User: What surface of the Colicin-D immunity protein does this 90-residue minibinder cover?

Target: MSKIKLIELGKDFLNKKITADDFVSNIVLARRELYGVEEPNKDINHCGGELFIIADCYNPEPDRESYELDEAGLRNEVRATLEKFKLL

Starting binder: SEAERKLGDAVERDLEELEAAVVETGSKKVLKKVHYEASKEFKSYAERVIEEVKARYPGDPELVDAVEDAAGKNVEVLLNAYLDLLEKLN

Backbone model:
């Protein structure tokens, strides 16, 4: 498995191919499978790391803390991150 | 380089904070928040370090690339430590 998988999950979420819950679950699973895997492309590596942090902050419930994201916030952050690394 | 050492030292302090959160609280919620804050602060610090290198060594793009690479590797170190600690709390 390549760290490009993390980027593909972000794109699938933005394209509504997967739900927010599915995006977060699959990001976590993919990151655990990628533990210790080297990624030579710096943009893919950094973007994938930021997508994990964004996904980890997702909380759909009303008890959401100030640093946590609802679905709209999650979508905005995923889009902004992919655009920042020119991967969208 | 000195810049690479600064980034490594910053991540070492962040790793200590993650470990302390687990030891002191045993809480996934606290660990998650500490990791979020540490990652955000490290990103901001790394950006400042990289800008200082660009300003001080404008003719040395290989040095800038090395420092950027070190920043990315240190983000990976922090993230892997976070994942390890999450597993311990399961």
């Amino acid at each position: 498995m390549s760290k490009i998988k993390l980027i593909e999950l972000g794109k699938d979420f933005l394209n509504k191919k997967i739900t927010a819950d599915d995006f977060v679950s699959n990001i976590v699973l993919a990151r655990r499978e990628l533990y210790g895997v080297e990624e030579p492309n710096k943009d893919i590596n950094h973007c994938g790391g930021e997508l994990f942090i964004i996904a980890d902050c997702y909380n759909p419930e009303p008890d959401r803390e100030s640093y946590e994201l609802d679905e709209a916030g999650l979508r905005n952050e995923v889009r902004a991150t992919l655009e920042k690394f020119k991967l969208l | 380089s000195e810049a690479e050492r600064k980034l490594g030292d910053a991540v070492e302090r962040d790793l200590e904070e993650l470990e302390a959160a687990v030891v002191e609280t045993g809480s996934k919620k606290v660990l998650k928040k500490v990791h979020y804050e540490a990652s955000k602060e490290f990103k901001s610090y790394a950006e400042r370090v990289i800008e200082e290198v660009k300003a001080r060594y404008p003719g040395d793009p290989e040095l800038v690339d090395a420092v950027e690479d070190a920043a990315g590797k240190n983000v990976e170190v922090l993230l892997n430590a976070y994942l390890d600690l999450l597993e311990k709390l399961n």

Expert: It covers a mostly helical face, where the target's hydrophobic F52 lies among charged residues such as R31, R32, K42, E50 and D56. Target loops add Y35, E65, Y67 and E68. The binder meets this surface with helices 2 and 3. All structures and binding effects here are computed estimates that only experiments could confirm. Each candidate is made from and compared with the template, the best design so far.

User: Does Y36H weaken or strengthen binding to the target?

Expert: It greatly weakens predicted binding. In binder helix 2, Y36 rests against the target's C57 and Y67. With histidine there, the binder cannot be placed reliably, perhaps because the smaller, more polar ring covers that patch poorly. The starting design remains the template.

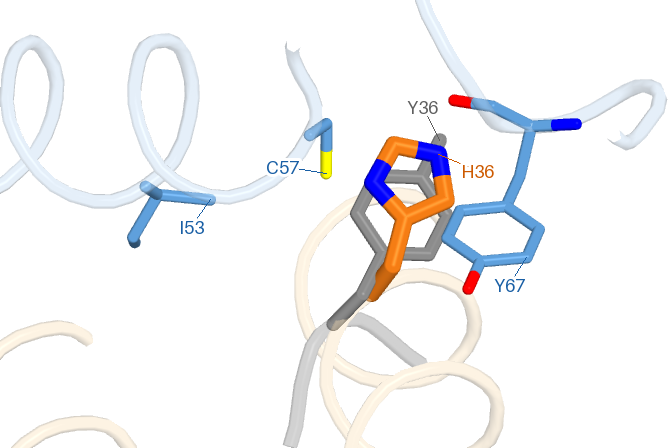
Y36H is shown with target I53, C57 and Y67, with the old side chain gray, the new one orange and target residues blue. Only one of the repeated predictions is pictured each time, with dashes for its possible hydrogen bonds; the discussion ignores those that don't recur across predictions.

User: Does binding survive E76S with D84Y intact?

Expert: No, it is predicted to weaken sharply. In binder helix 3, E76 forms salt bridges with target K3 and R31, while D84 touches and hydrogen-bonds to target Y35. The candidate has no dependable bound structure, so the loss cannot be assigned to either substitution.

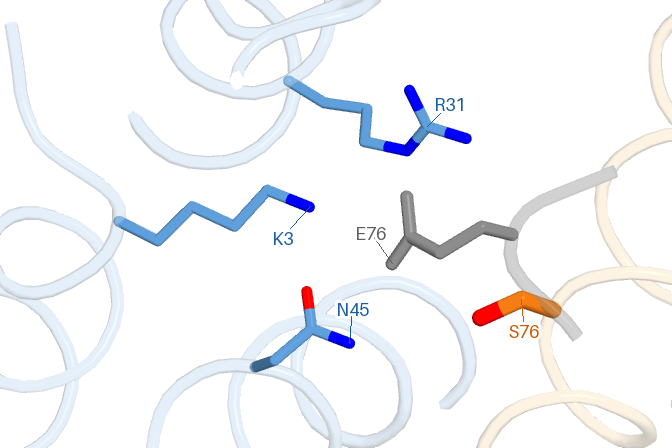
E76S is shown with target K3, R31 and N45.

User: Is the K32D and Y36E candidate worth synthesizing if my goal is tighter binding?

Expert: No, it is expected to bind far worse. In the template, binder K32 on helix 2 lies against target D56 and pairs with target E68. No trustworthy complex emerges for the candidate. Plausibly this acidic region repels the added carboxylates, and removing the binder's Y36 ring compounds the damage.

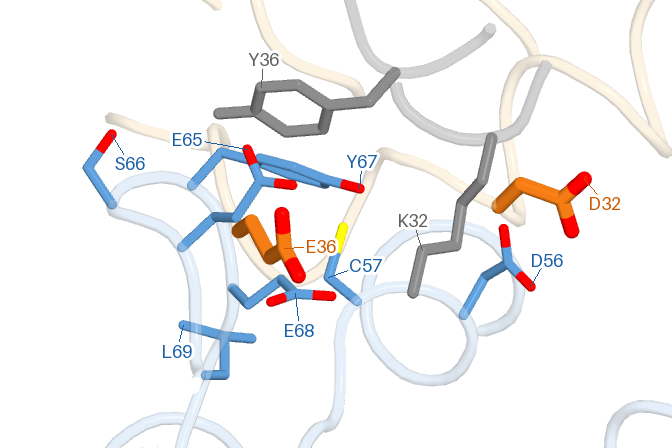
Y36E and K32D are laid onto the earlier design's pose, near target D56, C57, E65, Y67 and E68.

User: Verdict on K32E with K43S?

Expert: Strongly detrimental, by prediction. Binder E32 now faces like charges on target D56 and E68. Farther along helix 2, S43 hardly reaches target E50, the lysine's former salt-bridge partner. Binder K29 and E47 gain salt bridges, while binder K33 and E68 lose theirs. A poorer charge match is the likely cause, though neither substitution is isolated.

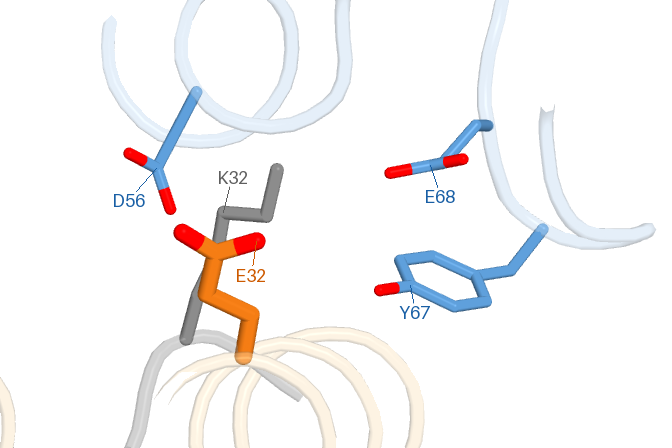
K32E is shown with target D56, Y67 and E68.

User: Can the K29W and E68H candidate out-bind the template?

Expert: No, its modelled binding falls far short. Binder K29 only grazes target Y67, whereas binder E68, on helix 3, forms a salt bridge with target K42. The candidate's placement is uncertain, so the tryptophan's bulk and the lost charge pair both remain possible causes.

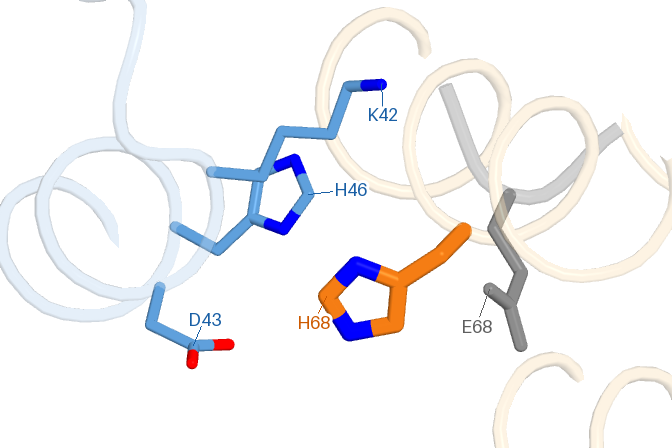
E68H is shown with target K42, D43 and H46.

User: Does L83F weaken or strengthen binding?

Expert: It weakens predicted binding. On binder helix 3, L83 sits against target F52, but phenylalanine leans on target R32 instead. Some packing appears elsewhere, while binder E68 loses its salt bridge to target K42. Leucine's shape seems to fit beside F52 better than a rigid ring does.

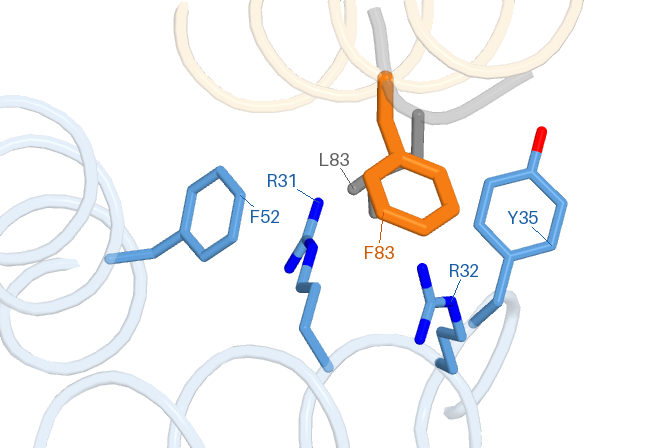
L83F is shown with target R31, R32, Y35 and F52.

User: Does binding survive Y82L intact?

Expert: No, computed binding drops steeply. Y82, on binder helix 3, contacts target F52 and D56 and hydrogen-bonds to the latter. Leucine yields no convincing bound arrangement, which suggests that this site needs the ring, the hydroxyl or both.

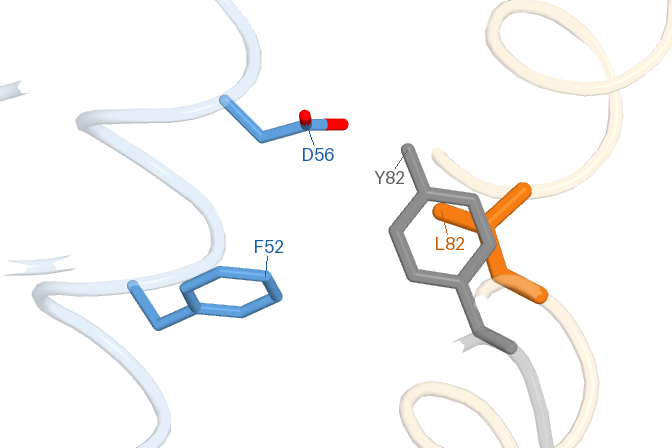
Y82L is shown with target F52 and D56.

User: Is D65E with N80D worth synthesizing for tighter binding?

Expert: Probably not; predicted binding looks about the same. On binder helix 3, E65 keeps the salt bridge to target K42 and adds packing against it. Binder D80 turns a hydrogen bond with target R31 into a salt bridge and stays against target Y35. These conservative changes keep the same partners, and neither is carried forward.

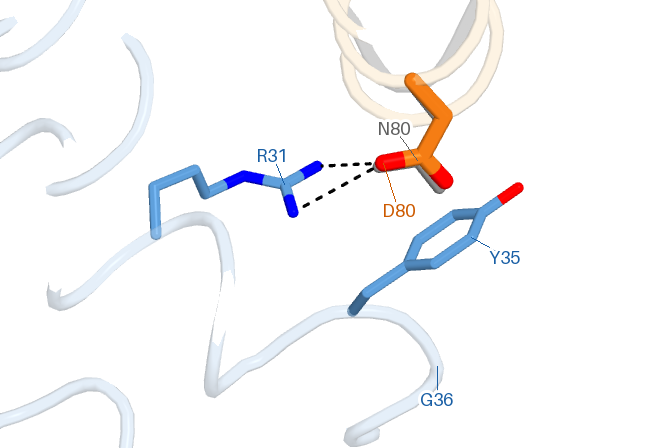
N80D is shown with target R31, Y35 and G36.

User: Verdict on S39L?

Expert: Highly detrimental in the prediction. S39, on binder helix 2, scarcely meets target I53. Leucine does contact it, as does binder L79 now, but binder D65 and E68 lose their salt bridges to target K42. The extra bulk may shift the way the helices sit, so that a local gain costs contacts elsewhere.

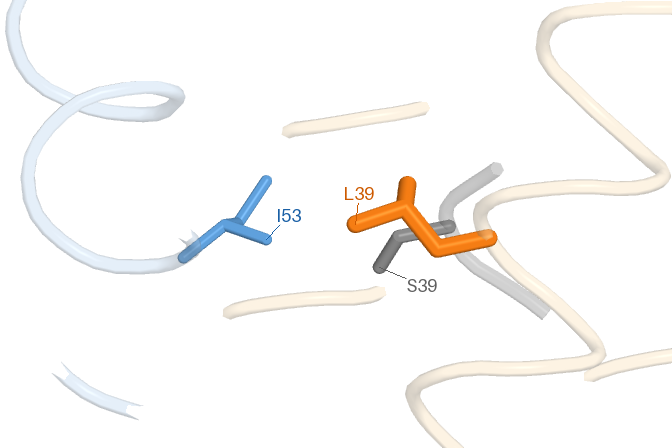
S39L is shown with target I53.

User: Can the E76N candidate out-bind the template?

Expert: Yes, by a wide predicted margin. Binder position 76 trades salt bridges with target K3 and R31 for hydrogen bonds to target K3 and N45. Binder E68 also settles against target K42, and binder L83 against target R32. A short, neutral amide both donates and accepts hydrogen bonds and costs less to bury than a charge, which may suit this polar spot. This candidate becomes the template.

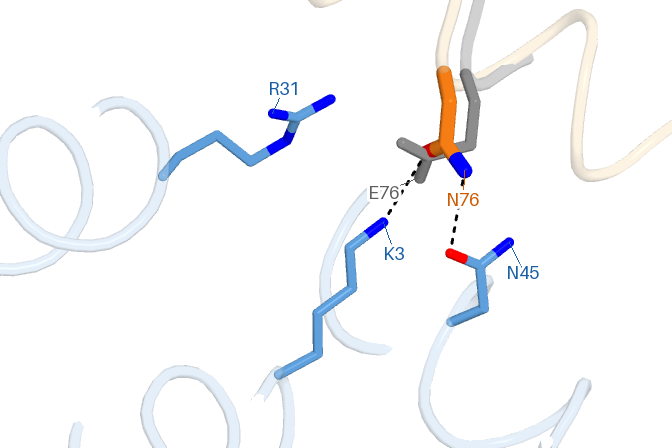
E76N is shown with target K3, R31 and N45.

User: Does L79I with E87D weaken or strengthen binding?

Expert: It strengthens modelled binding. On binder helix 3, L79 contacts target R31 and F52, and isoleucine extends that to target G49 and I53. Binder D87 preserves the salt bridge to target R32. Binder S39 and K43 gain packing on target I53 and E50 respectively, though binder L83 leaves target R31. A closer hydrophobic fit is a plausible reason, but neither substitution is tested alone. Both join E76N in the template.

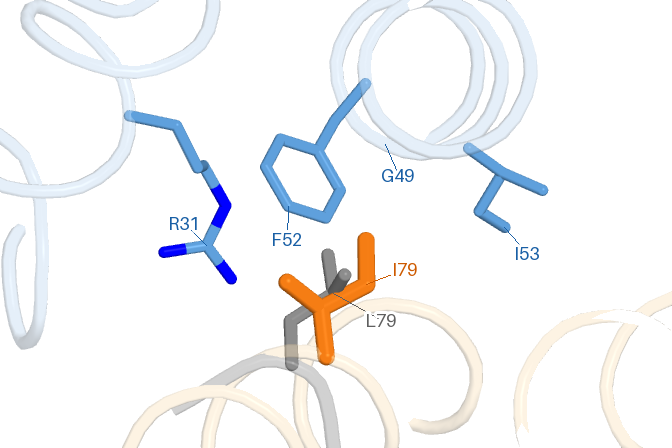
L79I is shown with target R31, G49, F52 and I53.

User: Does binding survive K32F with D69E intact?

Expert: No, it is expected to be much weaker. In this template, binder K32 hydrogen-bonds to the backbone of target D56, touches target Y67 and pairs with target E68. Binder D69, on helix 3, rests on target K42. Phenylalanine cannot supply the lysine's polar contacts, but without a reliable structure that explanation is tentative, and D69E may contribute.

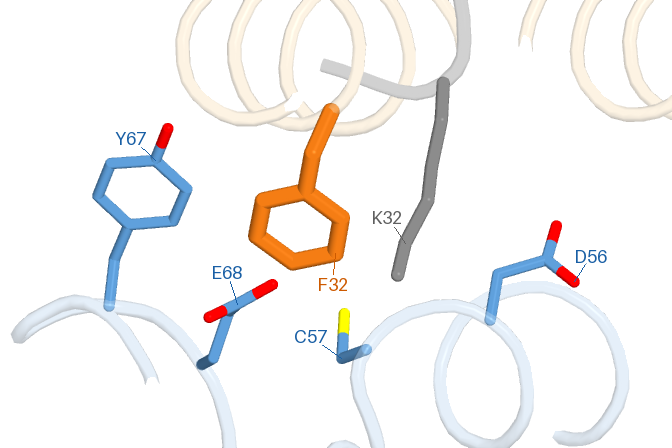
K32F is shown with target D56, C57, Y67 and E68.

User: Is Y82H worth synthesizing if I want tighter binding?

Expert: No, it is predicted to bind far worse. Histidine retains the contact with target F52 and the hydrogen bond to target D56, but no longer packs against D56. Binder K32 loses target Y67 and E68, and binder I79 loses target I53. Taken with Y82L, this suggests that tyrosine's size and reach matter, and that a hydrogen bond alone is not enough.

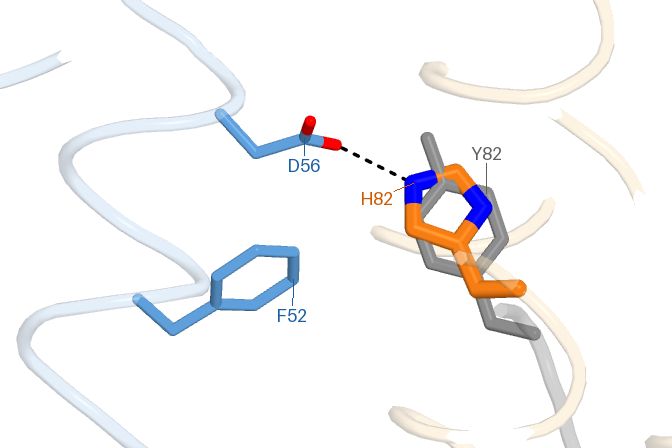
Y82H is shown with target F52 and D56.

User: Verdict on E68D with L83V?

Expert: Detrimental, as computed. Binder D68 keeps the salt bridge to target K42 and adds a backbone hydrogen bond to target H46, but gives up packing against K42. Binder V83 still reaches target F52 but not R32, and binder S39 slips off target I53. Both side chains are shorter, so thinner packing may explain the decline.

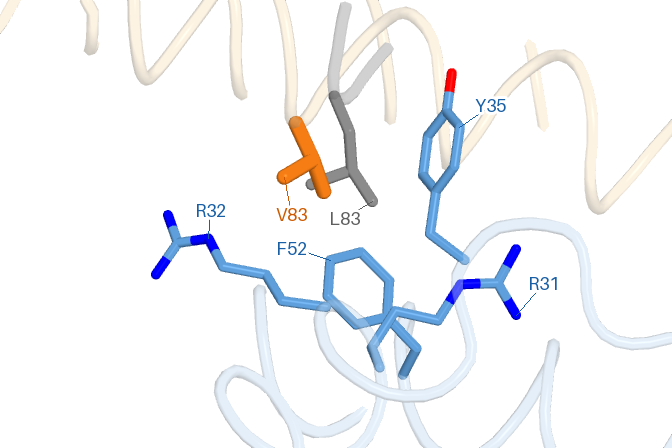
L83V is shown with target R31, R32, Y35 and F52.

User: Can the G72S and L86V candidate out-bind the template?

Expert: No, the prediction is roughly a tie. On binder helix 3, G72 only skims target N45 and H46. Serine hydrogen-bonds to N45 and to the backbones of target K42 and H46, also packing against those two residues. Binder position 86 remains marginal to target R32. Meanwhile binder K43 loses its packing and salt bridge with target E50, perhaps offsetting the gains. The template is unchanged.

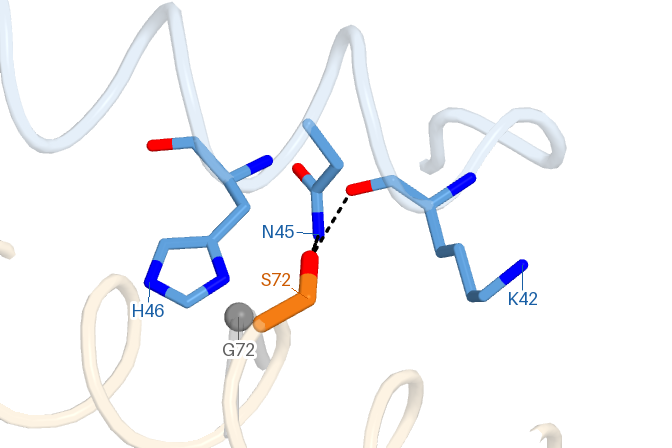
G72S is shown with target K42, N45 and H46.

User: Does H35F with V75L weaken or strengthen binding?

Expert: It strengthens predicted binding. On binder helix 2, H35 makes little contact with target F52 and I53, whereas phenylalanine lies against both. On binder helix 3, V75 touches target G49, and leucine also reaches target E50 and I53. Binder K32 loses contact with target Y67, and binder K43 its salt bridge to E50, but fuller hydrophobic coverage apparently outweighs this. The substitutions enter the template together, their separate contributions unknown.

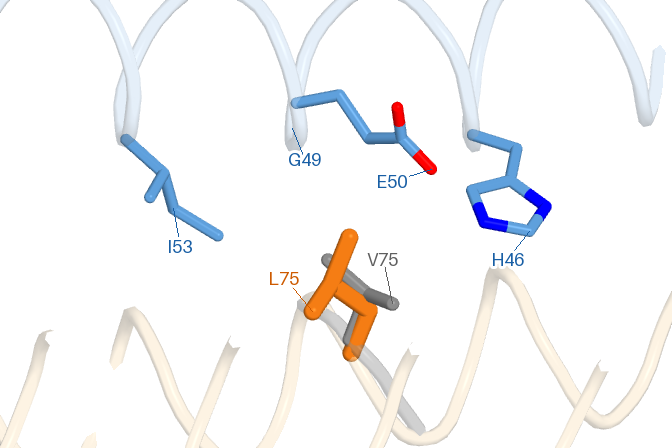
V75L is shown with target H46, G49, E50 and I53.

User: Which design comes out best overall?

Expert: The one carrying H35F, V75L, N76 from E76N, L79I and E87D. Its interface is modelled with confidence, and it is predicted to bind far better than the starting design.

Final binder: SEAERKLGDAVERDLEELEAAVVETGSKKVLKKVFYEASKEFKSYAERVIEEVKARYPGDPELVDAVEDAAGKNLNVLINAYLDLLDKLN

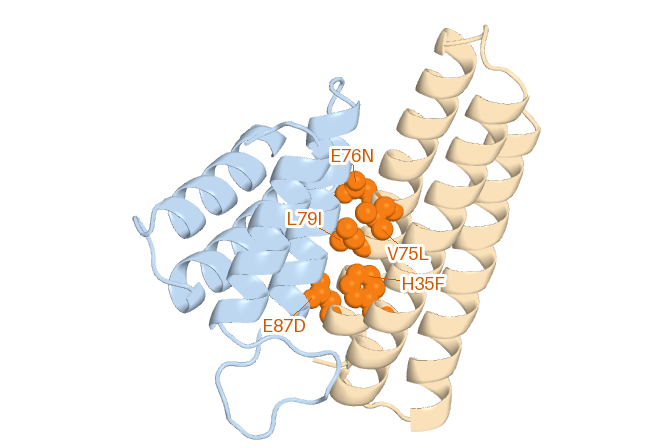
The whole final complex is shown with the target pale blue, the binder pale orange and the side chains that differ from the start as orange spheres.

User: What does this target want from a binder?

Expert: The predictions favor close hydrophobic coverage of target G49, F52 and I53, supplied by binder F35, L75, I79 and L83, although the first three are supported only by paired substitutions. They favor tyrosine at binder position 36, against target C57 and Y67, and at 82, against target F52 and D56. The clearest single gain is asparagine at binder position 76, which in the final model hydrogen-bonds to target R31 and N45.

Around this center, they favor complementary charges: binder lysines such as K32 toward the target's acidic loop at E65 and E68, and binder acids at 68 and 87 toward target K42 and R32. They disfavor replacing either tyrosine with a smaller residue, or adding bulk as leucine at binder position 39 or phenylalanine at 83. Every candidate that replaces binder K32 also fares poorly, though always alongside another substitution. Added contacts alone do not ensure a predicted gain, so each needs weighing against what the rest of the interface loses.